# A minibinder against prefoldin subunit 2

The starting design is a helical minibinder of 84 residues, modelled across a patch of helix, strand and loop on prefoldin subunit 2 from Diacronema lutheri. All structures and binding outcomes here come from computer prediction, and none is measured in the laboratory.

Target sequence: MGDEEEAQKILQRLQALKQQREMIISKITELDNEHTEHTLVIDTLQPLPPERRCFRMIGEVLVERTNVEVLQAVMQNRDMLKRAMEEFAEQLKAKERELLDHIKKHNIRQTSDIPRAQGRTEEQAEQRSASGVLV

Starting design: DRDDDFEELIEEMEEYIRESRSNPESERSFLETFEDARDKYRSSEDEEEKKEKMIDIALFFLGYMLFAGGKNSKLFRKVLKFFR

A model of the two together, with the target as the first chain:
């Protein structure tokens, strides 16, 4: 009675773990793009005079600032992005370990991830070849 | 032509600001400030002054976009390429 219900829970958890992994990967990709954009801004602002008029948004107000002030804020933001990426990278490692442990614990075979899961198909093809065809 | 390329960029920047809808009064203030800088750029006859006004416009927009969340990465990168 409970065998089919338990298998469904195992599959549901597998799918949840895979989805969680993909969400973490997507977040890392987003953070990496933002980090790259901040790096490009820093490269753009550094050669400009430190007192050159620049702008910063504070709340809903665009406030005039110096280049050195904006550059400092962008560098701080980039450091925060790097640290966030490192934190999500550790979460990714933990999630991948959790996913592999779940697969191993329940002896799960996935057709897309395990080409040898097609082995039953190869056995059927070999059986058909041995029984019907001299190839 | 670089001037034609920057004019196209100005139009993209204006559209981005106009489509940003976080606050209608802030949007109007940003547009008025941007349009003033645009008009000063277009009215300049000296090539060196014109280049300085291009930089002013780009830096204004960069500040607007960077700290407002930078949601249009393609436009953001176009602005940054102007400085290269």
């Amino acid at each position: 009675m409970g065998d089919e219900e338990e298998a469904q829970k195992i599959l549901q958890r597998l799918q949840a773990l895979k989805q969680q992994r993909e969400m973490i990967i997507s977040k890392i990709t987003e953070l990496d793009n933002e980090h790259t954009e901040h790096t490009l801004v820093i490269d753009t602002l550094q050669p400009l005079p430190p007192e050159r008029r620049c702008f910063r948004m504070i709340g809903e107000v665009l406030v005039e600032r110096t280049n050195v002030e904006v550059l400092q804020a962008v560098m701080q933001n980039r450091d925060m992005l790097k640290r966030a990426m490192e934190e999500f990278a550790e979460q990714l490692k933990a999630k991948e370990r959790e996913l592999l442990d779940h697969i191993k614990k329940h002896n799960i075979r996935q057709t897309s991830d395990i080409p040898r899961a097609q082995g039953r198909t190869e056995e059927q093809a070999e059986q058909r070849s041995a029984s019907g065809v001299l190839v | 032509d670089r001037d034609d390329d920057f004019e196209e960029l100005i139009e993209e920047m204006e559209e981005y600001i106009r489509e940003s809808r976080s606050n209608p009064e802030s949007e109007r203030s940003f547009l008025e400030t941007f349009e003033d800088a645009r008009d000063k750029y277009r009215s300049s006859e000296d090539e060196e002054e014109k280049k300085e006004k291009m930089i002013d416009i780009a830096l204004f927009f960069l500040g607007y976009m960077l700290f407002a969340g930078g949601k249009n990465s393609k436009l953001f990168r176009k602005v940054l390429k102007f400085f290269r």

The binder's helix 3 runs through the middle of the site. Its Glu52 and Asp56 form salt bridges with the target's Arg52, while its Leu59, Phe60, Leu66 and Phe67 cover nonpolar side chains, including the target's Leu48, Phe55, Val41 and Met57. Helix 4 lies along the target's helix from Glu37 to Thr44. From helix 2, Ser26 hydrogen-bonds to the backbone of the target's Glu60, and Phe30 rests against the target's strands.

## Helix 3 and the binder's loops

Trial 1 changes Gly63 to Ala and Lys71 to Phe, for a large predicted loss. Gly63, in helix 3, originally grazes the target's Phe55, Met57 and Leu62, and the loop residue Lys71 has no lasting partner. The variant cannot be placed reliably on the target, and neither change can be blamed individually.

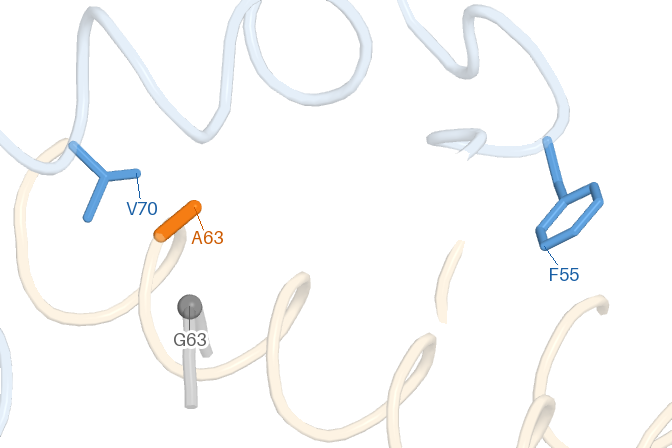
Gly63 to Ala near the target's Phe55 and Val70, with the old residue in gray, the new in orange and the target's residues in blue. The close-ups each come from a single predicted structure, whose polar contacts are dashed; the text counts only contacts that most of the models share.

Trial 2 combines Asn23 to Ile with Phe67 to Leu and gives a predicted loss. A polar loop residue near the target's Glu60 turns nonpolar, and the ring against the target's Arg56, Met57 and Ala73 disappears. Either could matter, but the modelled arrangement is too uncertain to say.

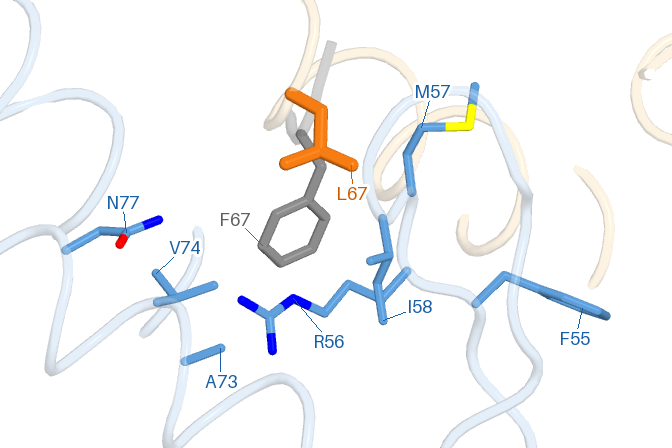
Phe67 to Leu beside the target's Arg56, Met57 and Ala73.

In trial 3, Tyr64 to Phe and Phe67 to Glu leave predicted binding about level. Both helix 3 positions still touch the target's Met57, although Glu67 lacks the ring's contacts with Arg56 and Ala73. The binder's Ser26 gains a hydrogen bond to the target's Glu60. The starting design remains the running best.

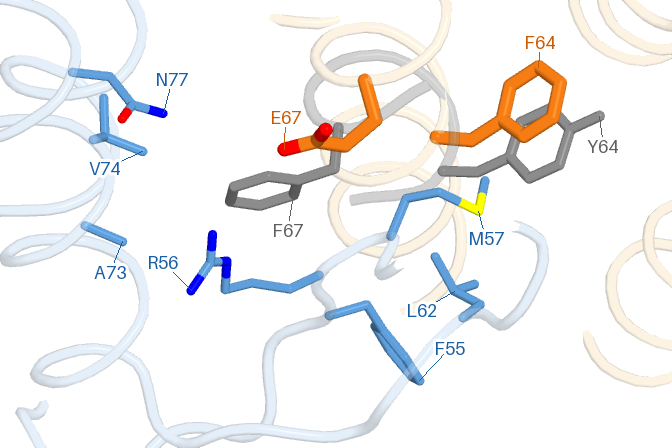
Tyr64 to Phe and Phe67 to Glu around the target's Arg56, Met57 and Ala73.

Trial 4, Glu52 to Ala, brings a predicted loss. The glutamate holds the target's Arg52 through a salt bridge and a backbone hydrogen bond. With alanine there is no dependable placement, which suggests that the charge pair helps position helix 3.

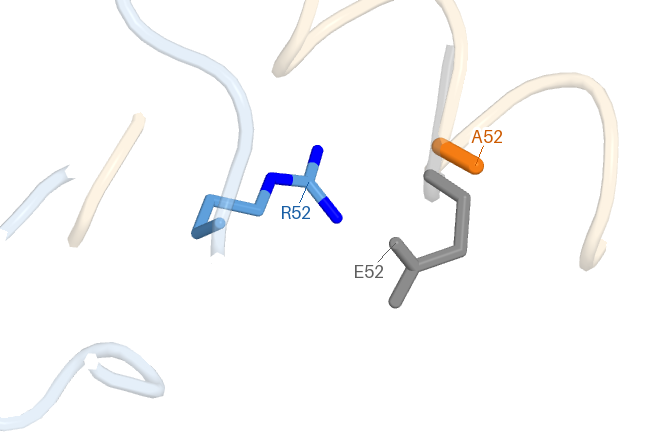
Glu52 to Ala opposite the target's Arg52.

## Around the target's Glu60 and Glu37

Trial 5 changes Ser22 to Leu and Phe30 to Asn, and the result is a predicted gain. Leu22 reaches from its loop to the target's Glu60, where serine had no lasting contact. Asn30 trades nonpolar contact with the target's Met57 and Leu62 for hydrogen bonds to the backbone of Glu60 and Leu62. An amide, both donor and acceptor, plausibly suits such exposed backbone. The binder's Asn23 also gains a backbone hydrogen bond with Glu60, while its Ser73 loses a bond to the target's Glu37. Both changes enter the running best, their shares of the credit unknown.

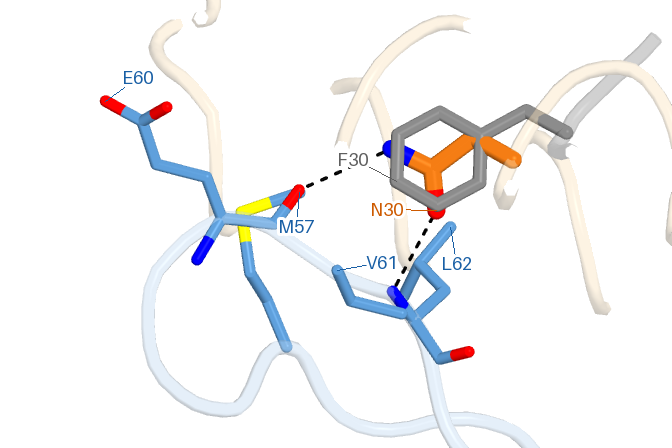
Phe30 to Asn beside the target's Met57, Glu60, Val61 and Leu62.

Ser73 to Arg, in trial 6, makes no appreciable predicted difference. Where the helix 4 serine only brushes the target's Glu37, arginine forms a salt bridge with it and touches Asn33. The binder's Tyr64 loses contact with the target's Met57, perhaps offsetting this. Serine stays.

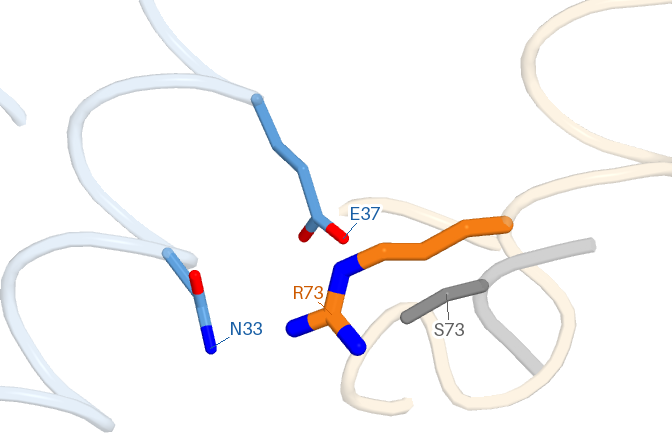
Ser73 to Arg near the target's Asn33 and Glu37.

Trial 7 pairs Ser26 to Ala with Asn30 to His, at a predicted loss. Ala26 almost loses touch with the target's Glu60. His30 keeps the bond to that residue's backbone but merely rests against the target's Leu62, and the binder's Asp56 loses its salt bridge to the target's Arg53. Either helix 2 change could be responsible.

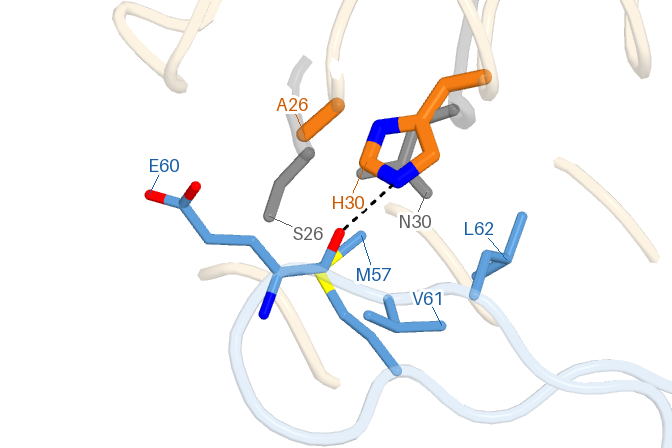
Ser26 to Ala and Asn30 to His beside the target's Glu60 and Leu62.

In trial 8, Asn30 to Tyr and Phe67 to Leu produce a large predicted loss. Leu67 preserves contact with the target's Arg56 and Met57, whereas Tyr30 replaces the backbone hydrogen bonds with nonpolar contact. The binder's Leu22 leaves the target's Glu60, and its Asp56 again parts from the target's Arg53. The lost bonds are a plausible cause, though the two changes are not separated.

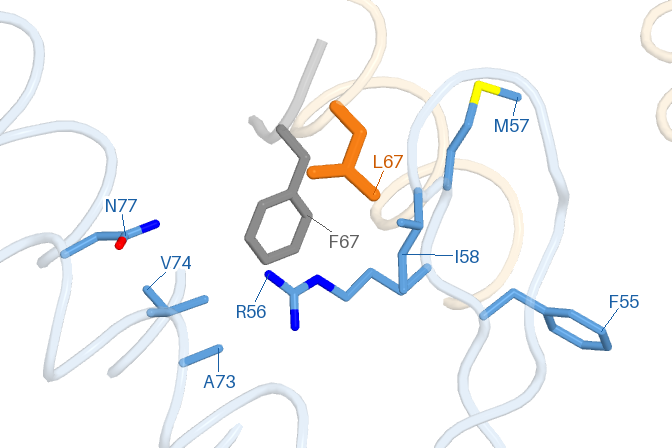
Phe67 to Leu against the target's Arg56 and Met57.

## Along helices 3 and 4

Trial 9 changes Glu15 to Ala and Lys53 to Arg, yielding a predicted gain. Position 15, in helix 1, has no lasting target contact in either form. The binder's new Arg53, in helix 3, comes close to the target's own Arg53, a like charge, and the binder's Tyr64 leaves the target's Met57. These contacts do not explain the gain. Both changes are carried forward.

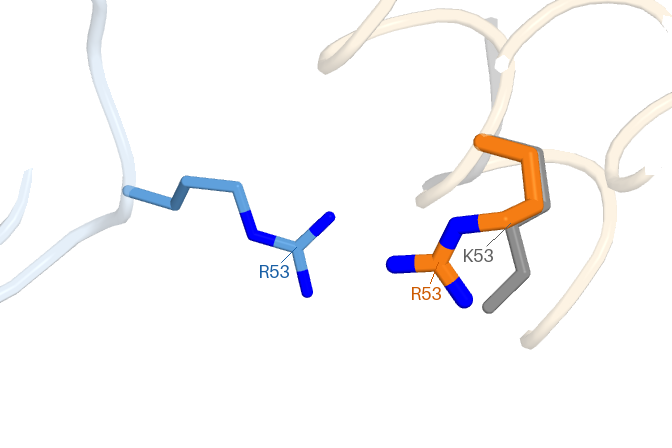
The binder's Lys53 to Arg near the target's Arg53.

Trial 10 shortens the binder's Leu62 to Ala, with a predicted loss. The leucine only skims the target's Thr44, and alanine has no lasting contact. So little interface is removed that the cause may lie in support for the binder's own fold.

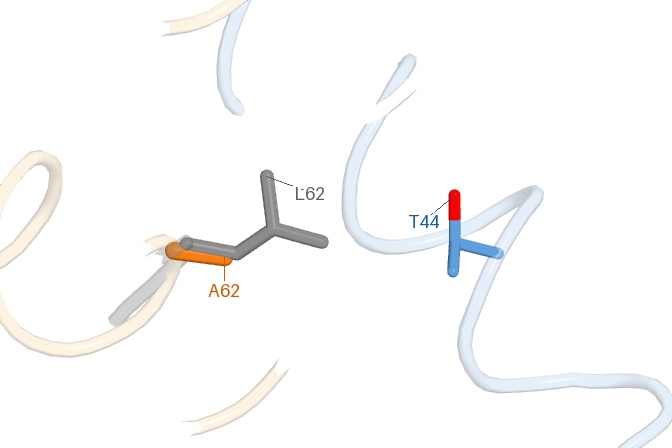
The binder's Leu62 to Ala near the target's Thr44.

Trial 11 tests Phe67 to Glu alone and records a predicted loss. Glutamate still touches the target's Met57 and adds a hydrogen bond to Asn77, but gives up the ring's contact with Glu60. The ring seems preferable in this setting, although the level result in trial 3 shows that context matters.

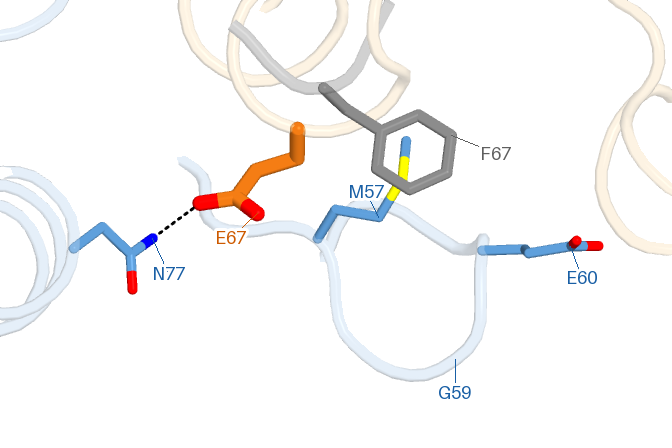
Phe67 to Glu among the target's Met57, Glu60 and Asn77.

With Phe76 to His, trial 12 ends in a predicted loss. The helix 4 phenylalanine covers the target's Glu37, Leu40 and Val41, while histidine retains only Glu37, now with a hydrogen bond. The binder's Arg77 adds a salt bridge to Glu37, yet these polar contacts apparently cannot replace the nonpolar cover.

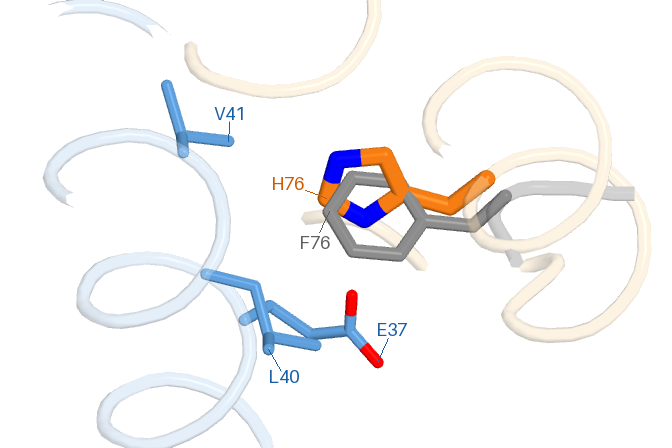
Phe76 to His against the target's Glu37, Leu40 and Val41.

Trial 13 enlarges Leu66 to Phe, and a predicted loss follows. The ring keeps leucine's contacts with the target's His38, Val41 and Val74 but drops Glu37. Although the binder's Leu62 and Phe67 gain contacts, the branched side chain probably fits this spot better.

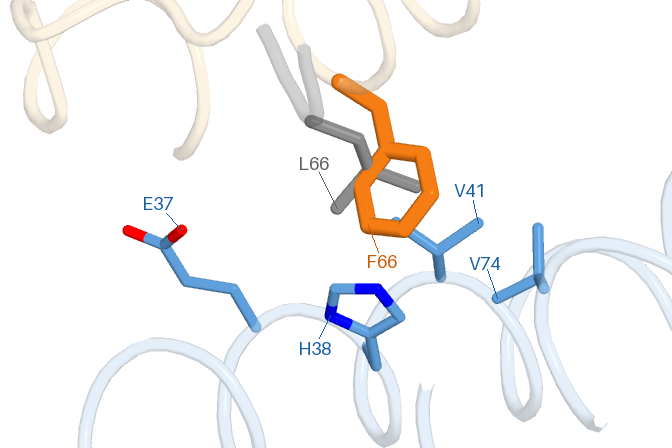
Leu66 to Phe among the target's Glu37, His38, Val41 and Val74.

For Leu59 to Phe, trial 14, the predicted loss is large. Leucine lies against the target's Leu48 and Arg52. Phenylalanine keeps Leu48 but exchanges Arg52 for Leu45 and Cys54, and the binder's Leu66 slips off the target's Glu37. A differently shaped side chain here may unsettle helix 3.

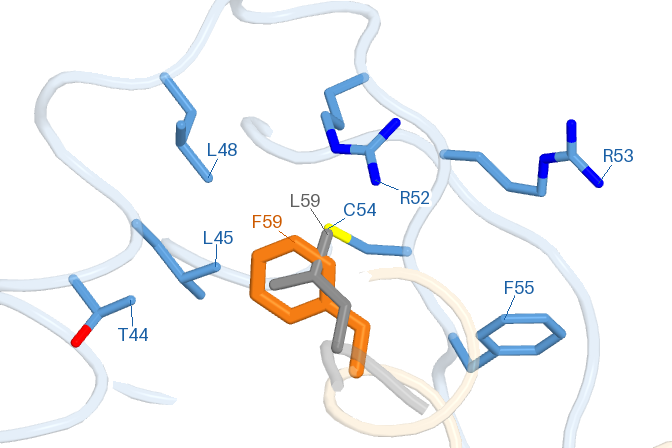
Leu59 to Phe among the target's Leu45, Leu48, Arg52 and Cys54.

## The target's strands and adjoining loops

Trial 15, Asn23 to His, leaves predicted binding essentially unchanged. Histidine preserves asparagine's hydrogen bonds with the target's Glu60 and also leans against it. Either polar side chain seems able to serve this loop position, and the running best keeps asparagine.

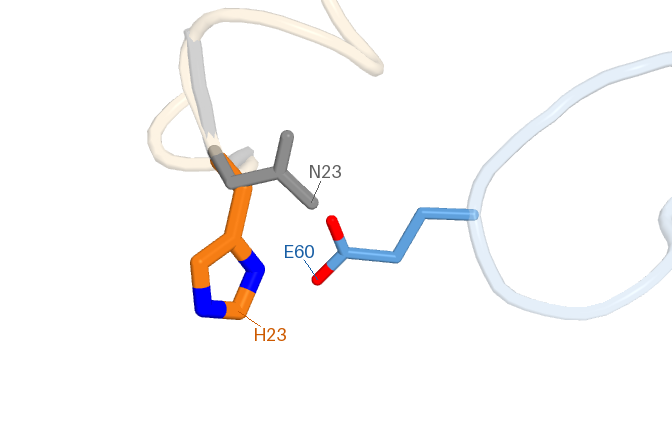
Asn23 to His beside the target's Glu60.

Trial 16 makes Gly63 to Ala on its own, for a predicted gain. Glycine just brushes the target's Leu62, whereas alanine's methyl group meets the ring of Phe55. It probably fills a small gap, and alanine also favors a helix more than glycine does. Ala63 joins the running best. The loss in trial 1 may therefore reflect Lys71 to Phe, or the different design it was tried in.

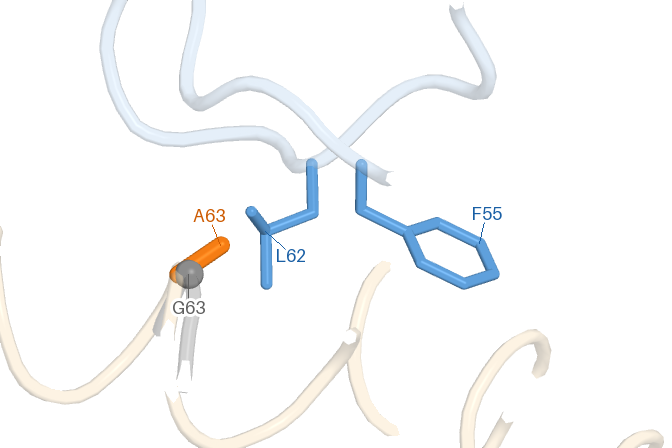
Gly63 to Ala beside the target's Phe55 and Leu62.

In trial 17, Ala37 to Leu and Phe67 to Glu amount to no clear predicted change. Leu37 extends from helix 2 to the target's Phe55, which alanine did not reach. Glu67 keeps the target's Met57 but loses Glu60, and the binder's Phe76 leaves the target's Leu40. The leucine may compensate for the missing ring, but neither change is kept.

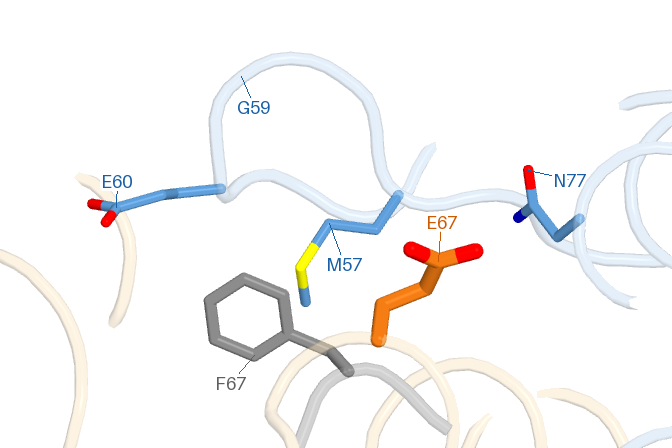
Phe67 to Glu near the target's Met57 and Glu60.

Trial 18 changes Leu22 to Tyr and Leu59 to Met, giving a large predicted loss. Tyr22 fails to keep leucine's contact with the target's Glu60, which the binder's Phe67 also loses. Met59 exchanges the target's Arg52 for Leu45 and Cys54, just as phenylalanine did. That echo makes position 59 a suspect, though Tyr22 may contribute.

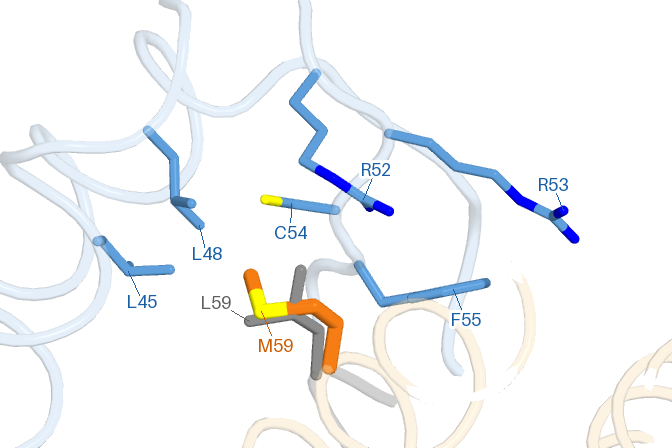
Leu59 to Met among the target's Leu45, Leu48, Arg52 and Cys54.

## The whole interface

The best design overall comes from trial 16 and carries Glu15 to Ala, Ser22 to Leu, Phe30 to Asn, Lys53 to Arg and Gly63 to Ala. It shows a large predicted gain over the start, and its interface is modelled with confidence.

Final design: DRDDDFEELIEEMEAYIRESRLNPESERSNLETFEDARDKYRSSEDEEEKKERMIDIALFFLAYMLFAGGKNSKLFRKVLKFFR

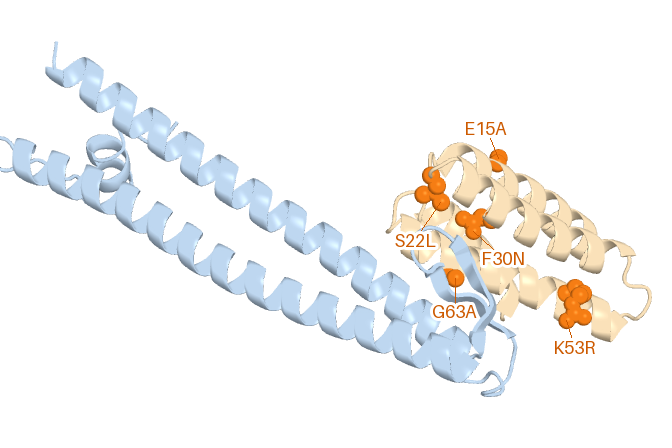
The final complex, with the target pale blue, the binder pale orange and the side chains that differ from the start as orange spheres.

The predictions favor a binder with a closely fitted nonpolar middle and polar contacts on either side. The middle calls for leucine at binder position 59 against the target's Leu48 and Arg52, alanine at 63 against Phe55, leucine at 66 against Val41 and Val74, and phenylalanine at 76 over Leu40 and Val41. Leucine at binder position 62 and phenylalanine at 67 are also preferred, the latter depending on its surroundings.

On one side, the target's arginines pair with the binder's acidic Glu52 and Asp56, of which only Glu52 is tested. On the other, the region of the target's Glu60 favors asparagine at binder position 30 for backbone hydrogen bonds, together with leucine at 22 and asparagine or histidine at 23.

The predictions argue against rings at binder positions 59 and 66, histidine at 76 and alanine at 52 or 62. Rings at 30 are also suspect, though tested only alongside other changes. An added salt bridge or hydrogen bond is no assurance of a predicted gain, especially when it costs nonpolar contact.